# Recognition of an acidic surface with a nonpolar patch on a Pseudomonas Hpt protein

A surface that mixes exposed hydrocarbon with carboxylates poses a double problem: a partner must cover the nonpolar groups without leaving the charged ones stripped of water and unpaired. The site studied here, on an Hpt domain-containing protein from Pseudomonas, was of this kind, with a tryptophan and several leucines lying among acidic residues in helices and a connecting loop.

Target sequence: MLNGKERQTHLPQFLMEAEALQAKMRECCLHLALIRNDKDAIDCLLGALHKLGGRADVLGVRCMASFSRHIHDVLTHAPTPLNLHDGALHALQNCLTLLAWQLELIDPHTGQLGLDDSEQAELIAALAAQTELSTSLLAESKTFTLITFPGPCA

Starting minibinder, 92 residues: SEEEEKKPLRLRLLVKIAYVLFGKKSSKELPKFVEENADEVIDEAIKGTENKKLKESLEKLKDFDKLSEEEEKEVAKNLSLLGLKDLKKANQ

Co-folded model of the target and the binder:
């Protein structure tokens, strides 16, 4: 873990990398909406989550590191083969939307983030529930509030 | 539409302002709140500062869709979390 001076030096690069990784994750999800369970898109998504979690952990950005790791863990420990059906993809998109807001609101000098961590837990639970279902029992899960984040038009 | 291209950036700026002003910490509530209360959020931010450049940028945010690319970048720079740090919270 980096100390305060080292964190200040590396934080700008992390923020640039995190932005790029989040854009890649969104592209993977758009692809998965068109081609369900495409292995290359899933591998790309998992790689981006793993990298973001690791980079955030090195810098002590605890909320992003924890959230990225939990998303990654849910997806990698889901029953095989992983099935990102529409409900699971929706739950995943909600997770990625919160991750994008974490990046938007992080203090660029301190790396501190003041968002409520209860939302992370709700979204992880929803994702886990969806990825444990291999069937189309999704109606009640669609009641989760969407957190809007700017789309690729930006 | 072409105006739709500017909506994501405007929303992000409004969320940052509300985050700083009202102490709201919910990513679930913030975007909905600012979509419903954009002018009120901007007006409260203007009241919350004596910084002339910040006030000017907040006024421009009201008509963000009419700004040039250079004006958009200047407004976004001034309304960064660093630029907003001297903004007074509405509940104080």

All structures and binding outcomes were computed predictions, with no experiment behind them.

In the starting model, the binder's first helix laid Arg12, Val15, Lys16 and Tyr19 across target Trp101, Glu104 and Leu105. A binder loop, Lys25 to Lys28, ran past target Asp116, Glu119 and Glu122. Binder Pro31 touched target Trp101, while Leu81 and Leu82 of the fifth helix met target Leu105 and His109. Below, residues numbered 98 or higher belong to the target and the rest to the binder. Each mutant was compared with the parent sequence, meaning the best design at that point.

## 1. Leu11 to Ala and Lys28 to His

With Leu11 replaced by Ala and Lys28 by His, the predicted interface was worse than that of the parent sequence, which was kept. Leu11, in the first helix, had made no steady target contact. Lys28 had formed a backbone hydrogen bond to Glu119 and a salt bridge with Glu122, which a shorter, mostly neutral histidine would struggle to maintain. The mutant could not be placed reliably, however, and neither replacement was tested alone.

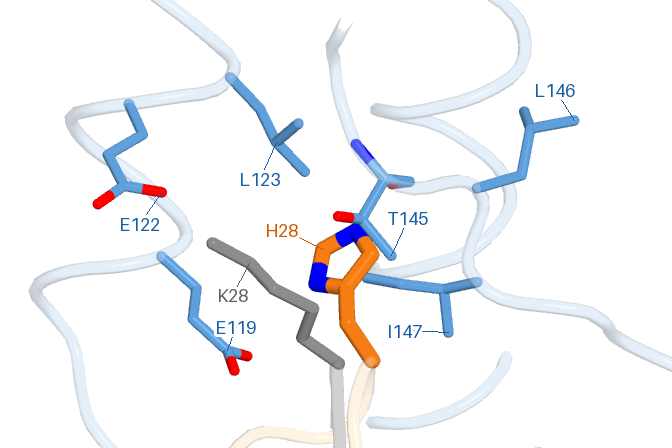
Lys28 to His, overlaid on the parent's pose near target Glu119 and Glu122, with the old side chain gray, the new one orange and target residues blue. Here and below, any dashes link polar atoms that lie close in one sampled model; the text follows the consensus of the predictions, so the two can differ.

## 2. Lys25 to Arg and Ser26 to Arg

The computed verdict on arginine in place of both Lys25 and Ser26 was poorer binding, and the pair was dropped. Lys25 had rested against Gly114 and shared a backbone hydrogen bond with Asp116, while Ser26 had hydrogen-bonded to Glu119. No dependable binding mode emerged. Although positive charge might seem suited to an acidic site, two bulky guanidinium groups may have fitted this loop badly.

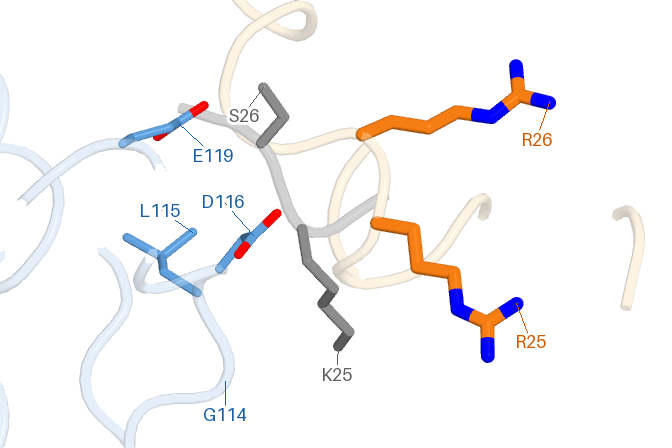
Lys25 to Arg and Ser26 to Arg, overlaid on the parent's pose beside target Gly114, Asp116 and Glu119.

## 3. Ser27 to Gly and Leu81 to Lys

Were Ser27 to Gly and Leu81 to Lys adopted, the target was expected to be held far more weakly, so the parent sequence stood. Ser27 had lain against Trp101 and bonded to Glu119 through both backbone and hydroxyl, and Leu81 had covered Leu105. The mutant had no well-defined placement. Removing a loop side chain and bringing a charge to a nonpolar contact were both plausible causes.

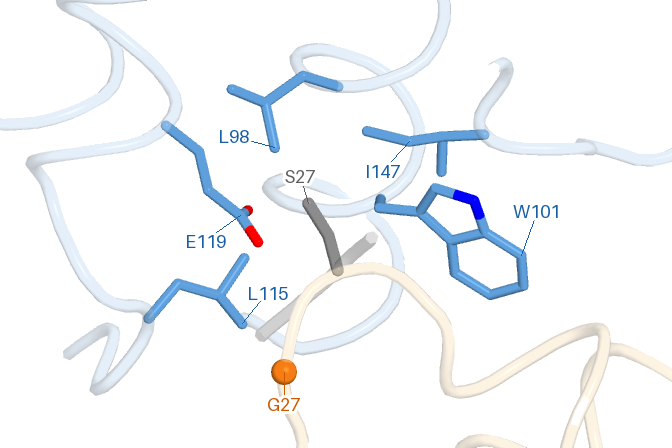
Ser27 to Gly, overlaid on the parent's pose near target Trp101, Leu115 and Glu119.

## 4. Lys52 to Glu

In silico, Lys52 to Glu left affinity about unchanged, and it was not carried forward. Neither side chain at this third-helix position made steady contact with the target, which probably explained why even a charge reversal was tolerated.

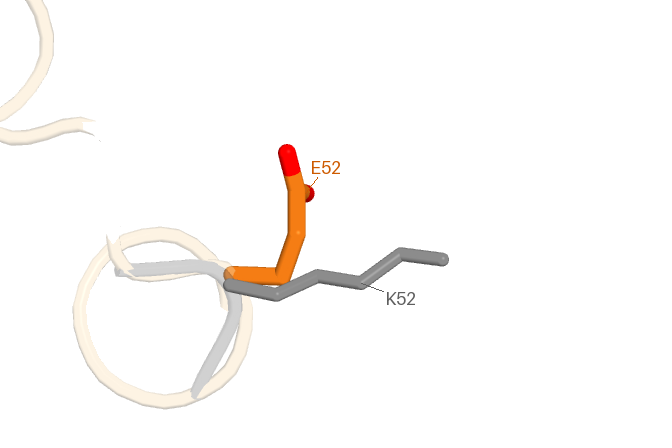
Lys52 to Glu, with the parent overlaid on the mutant's pose and no target residue near enough to draw.

## 5. Leu81 to Ile

The binder bearing Leu81 to Ile outperformed the parent sequence in the predictions and took its place. Isoleucine kept the contact with Leu105 and also reached Pro108, while binder Tyr19 gained packing against Gly114. Moving the branch closer to the backbone preserved nonpolar character and apparently gave a better fit where the target's helix passed into its loop.

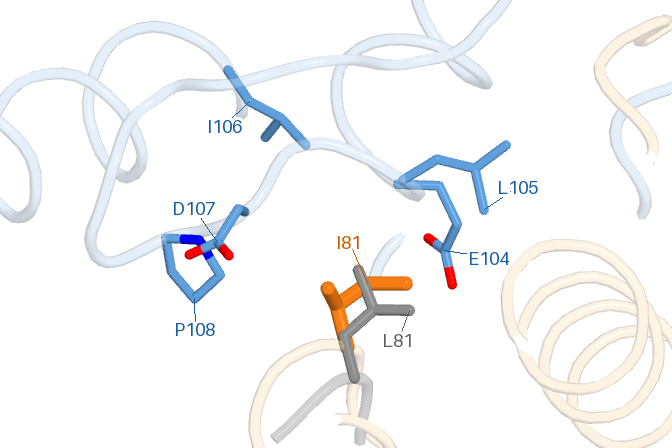
Leu81 to Ile beside target Leu105, Asp107 and Pro108.

## 6. Ser27 to Gly

For Ser27 to Gly alone, the modelled interface was far worse than that of the parent sequence, and serine stayed. It had touched Trp101 and Leu115 and hydrogen-bonded to Glu119, whereas the glycine mutant found no convincing position. Glycine probably both vacated that space and loosened the loop. This replacement could have accounted for the outcome of mutant 3, leaving the effect of Lys81 unknown.

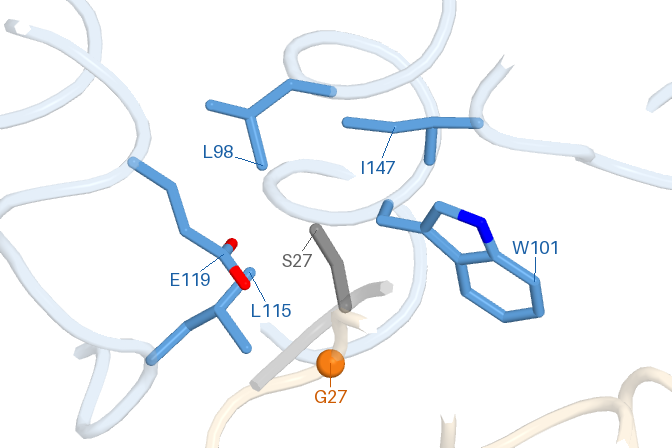
Ser27 to Gly, overlaid on the parent's pose among target Leu98, Trp101, Leu115 and Glu119.

## 7. Ser26 to Val

The net prediction for Ser26 to Val was much poorer binding, and it was set aside. Valine lacked the hydroxyl with which serine had bonded to Glu119, and no trustworthy complex was obtained. The cost may have come from putting a larger, nonpolar group beside the carboxylate, or from straining the loop with a branched residue.

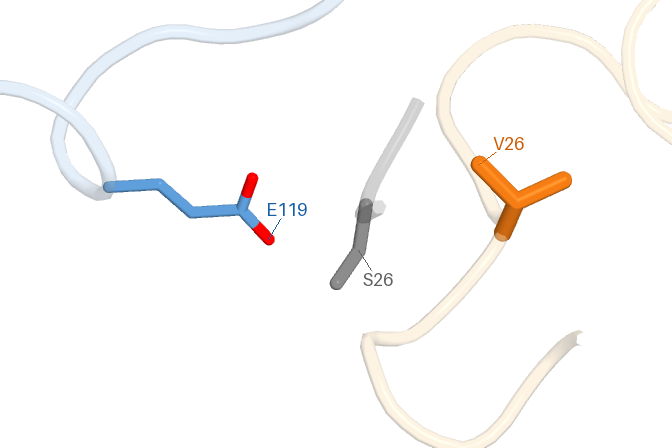
Ser26 to Val, overlaid on the parent's pose next to target Glu119.

## 8. Arg12 to Lys and Tyr19 to Leu

Adopting Arg12 to Lys and Tyr19 to Leu was predicted to loosen the hold on the target greatly, and neither was kept. Arg12 had formed a salt bridge with Glu104 and lain against Phe149 and Pro150. Tyr19 had contacted Leu105, Gly114 and Leu115 and hydrogen-bonded to the Gly114 backbone. Lysine retained the charge without the flat guanidinium, and leucine offered neither ring nor hydroxyl. With the mutant's placement uncertain, either loss could have been responsible.

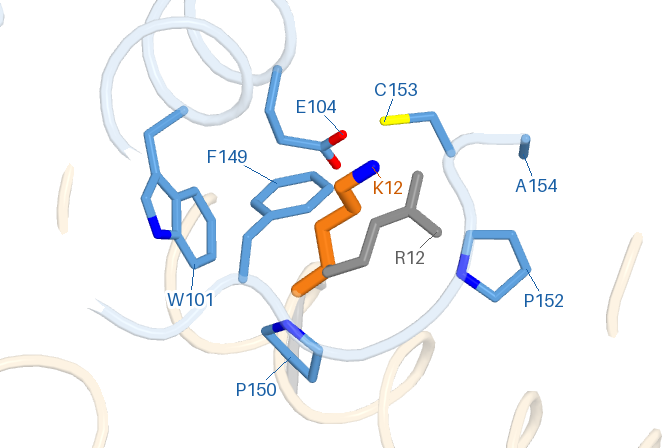
Arg12 to Lys, overlaid on the parent's pose near target Trp101, Glu104, Phe149 and Pro150.

## 9. Ser27 to Met and Leu82 to Asp

By computation, Ser27 to Met with Leu82 to Asp raised affinity, and both joined Ile81 in the parent sequence. Methionine gave up the hydroxyl bond to Glu119 but kept the backbone bond, and it added Leu98 to the contacts with Trp101 and Leu115. Asp82 remained against His109 but lost the contact that leucine had made with Pro108. Fuller coverage of the nonpolar patch may have helped, as may a polar partner for the histidine, but their shares could not be separated.

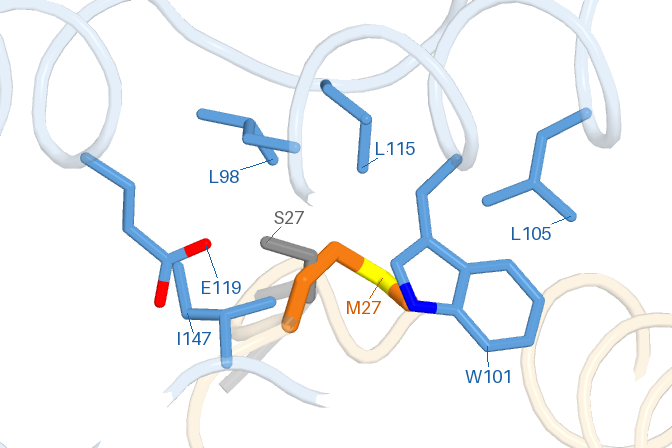
Ser27 to Met among target Leu98, Trp101, Leu115 and Glu119.

## 10. Ser26 to Leu and Met27 to Gly

The binder carrying Ser26 to Leu and Met27 to Gly fell far short of the parent sequence in the modelling and was discarded. The replacements removed the hydroxyl that had met Glu119 and the side chain that had covered Leu98, Trp101 and Leu115. No clear bound arrangement remained, echoing the similar single replacements in mutants 6 and 7.

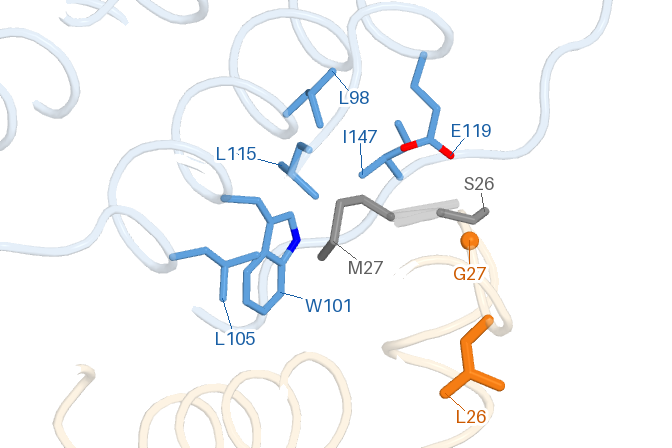
Ser26 to Leu and Met27 to Gly, overlaid on the parent's pose near target Leu98, Trp101, Leu115 and Glu119.

## 11. Arg12 to Lys and Asp82 to Phe

The interface predicted for Arg12 to Lys with Asp82 to Phe was far inferior, and the parent sequence was retained. Arginine had paired with Glu104 and leaned on Trp101, Phe149 and Pro150. Lysine lost the salt bridge and only grazed Trp101, Glu104 and Pro152, and the binder shifted on the target. Phe82 still contacted His109. These changes, together with mutant 8, cast suspicion on Lys12, although it was never tested alone.

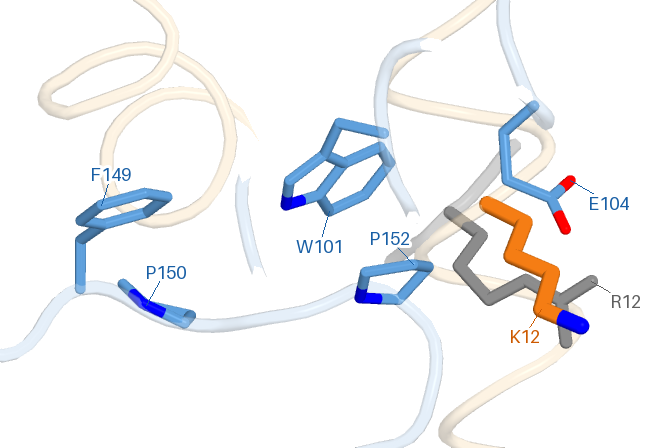
Arg12 to Lys beside target Trp101, Glu104, Phe149, Pro150 and Pro152.

## 12. Met27 to Gly

For Met27 to Gly, the calculations came down to much poorer binding, so methionine stayed. Glycine had no side chain to set against Leu98, Trp101 and Leu115, and the complex could not be modelled with confidence. Since glycine could in principle still make the backbone bond to Glu119, lost packing or added flexibility was the likelier cause.

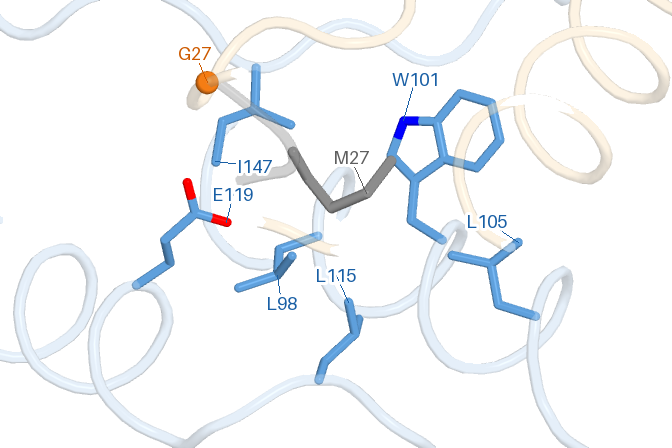
Met27 to Gly, overlaid on the parent's pose among target Leu98, Trp101 and Leu115.

## 13. Tyr19 to Val and Ser26 to Arg

With Tyr19 to Val and Ser26 to Arg in place, the target was expected to be gripped far less tightly, and the parent sequence was unchanged. Valine could hardly span Leu105, Gly114 and Leu115 as tyrosine had, and it had no hydroxyl for the Gly114 backbone. Arginine put a long side chain where a small one had bonded to Glu119. The mutant lacked a reliable orientation, and the loss could not be assigned to either replacement.

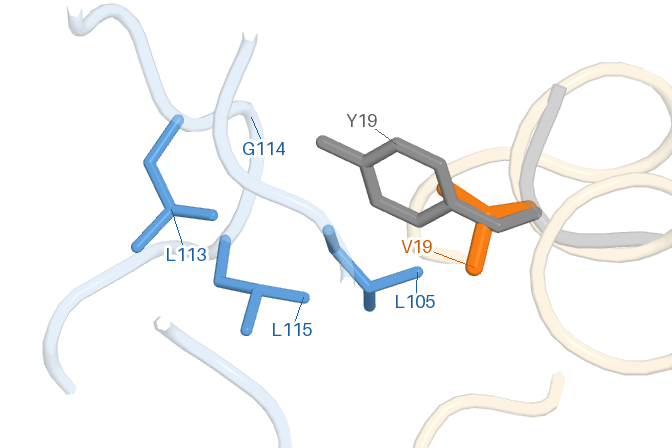
Tyr19 to Val, overlaid on the parent's pose near target Leu105, Gly114 and Leu115.

## 14. Lys25 to Thr and Met27 to Val

In silico, Lys25 to Thr with Met27 to Val increased affinity, and this mutant became the parent sequence. Lys25 had by then only brushed the target, whereas threonine hydrogen-bonded to Asp116 through both backbone and side chain. Val27 kept the Trp101 contact and the backbone bond to Glu119 but no longer reached Leu98 or Leu115.

Elsewhere, Ser26 exchanged its hydrogen bond to Glu119 for simple packing, Tyr19 lost its packing against Gly114, and Asp82 came near the like charge of Asp107. The contacts therefore explained the gain only in part. The bonds to Asp116, and perhaps stiffening of the loop by two β-branched residues, may have outweighed the losses.

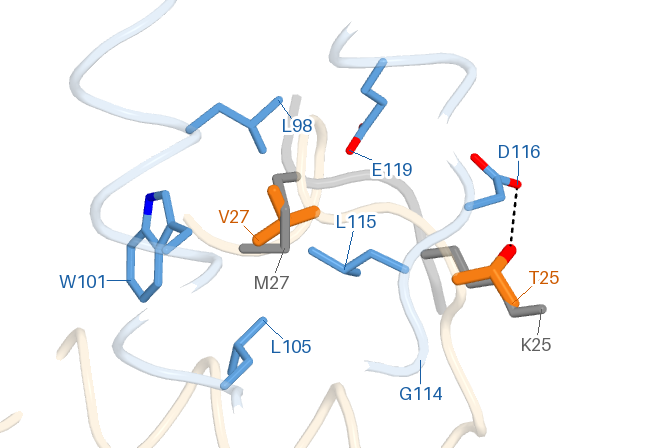
Lys25 to Thr and Met27 to Val beside target Trp101, Leu115, Asp116 and Glu119.

## 15. Arg12 to Leu and Lys16 to Phe

The binder bearing Arg12 to Leu and Lys16 to Phe was predicted to underperform the parent sequence by a wide margin and was not kept. Both original residues had formed salt bridges with Glu104, with Arg12 also touching Trp101 and Lys16 touching Leu105. No credible complex was found, probably because two hydrophobic side chains would have covered the carboxylate without compensating its charge.

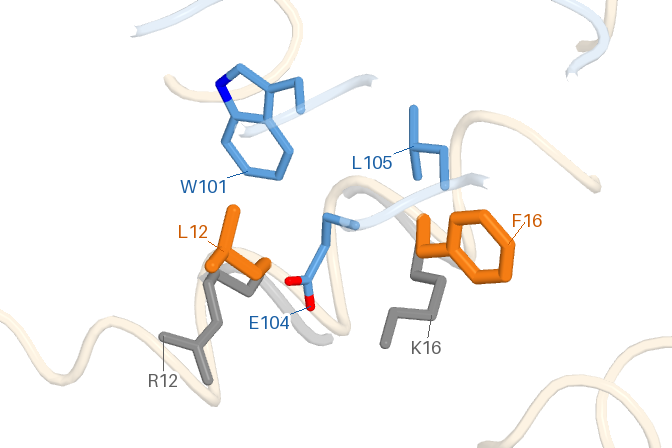
Arg12 to Leu and Lys16 to Phe, overlaid on the parent's pose near target Trp101, Glu104 and Leu105.

## The resulting design and the preferences of the site

Mutant 14 was the best of the series, with a confidently modelled interface and far better predicted binding than the starting design. It carried Thr25, Val27, Ile81 and Asp82.

Final sequence: SEEEEKKPLRLRLLVKIAYVLFGKTSVKELPKFVEENADEVIDEAIKGTENKKLKESLEKLKDFDKLSEEEEKEVAKNLSIDGLKDLKKANQ

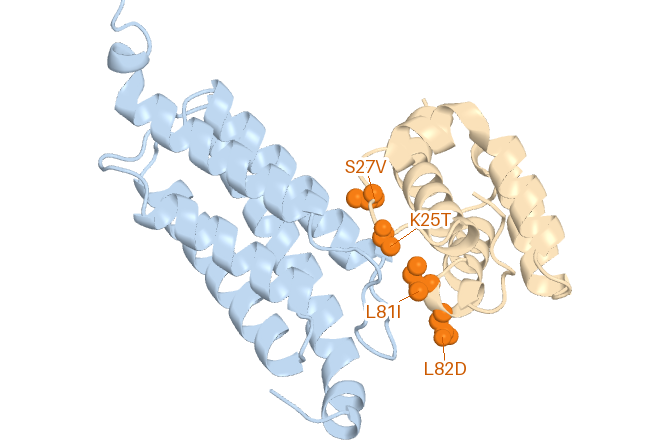
The whole final complex, with the target pale blue, the binder pale orange and the side chains that differ from the start as orange spheres.

The predictions favored a binder that covered target Trp101 and Leu105 while supplying polar partners around them. On the first helix, this meant Arg12 and Lys16 paired with Glu104, and Tyr19 lying on Leu105 and Leu115 while bonding to the Gly114 backbone. Val15 and Pro31 also covered Trp101 but were never varied. In the loop, the favored combination was Thr25 bonded to Asp116, a small serine at 26, and a nonpolar side chain at 27 against Trp101, with the backbone of residues 27 and 28 engaging Glu119. On the fifth helix, isoleucine suited position 81 beside Leu105, and in the final model Asp82 hydrogen-bonded to His109 while Lys85 paired with Asp107.

The predictions most clearly disfavored glycine at 27 and valine at 26, each tested alone. On the weaker evidence of paired replacements, they also argued against other bulky residues at 26, aliphatic substitutes for Tyr19, lysine in place of Arg12, and removal of the positive charges facing target Glu104.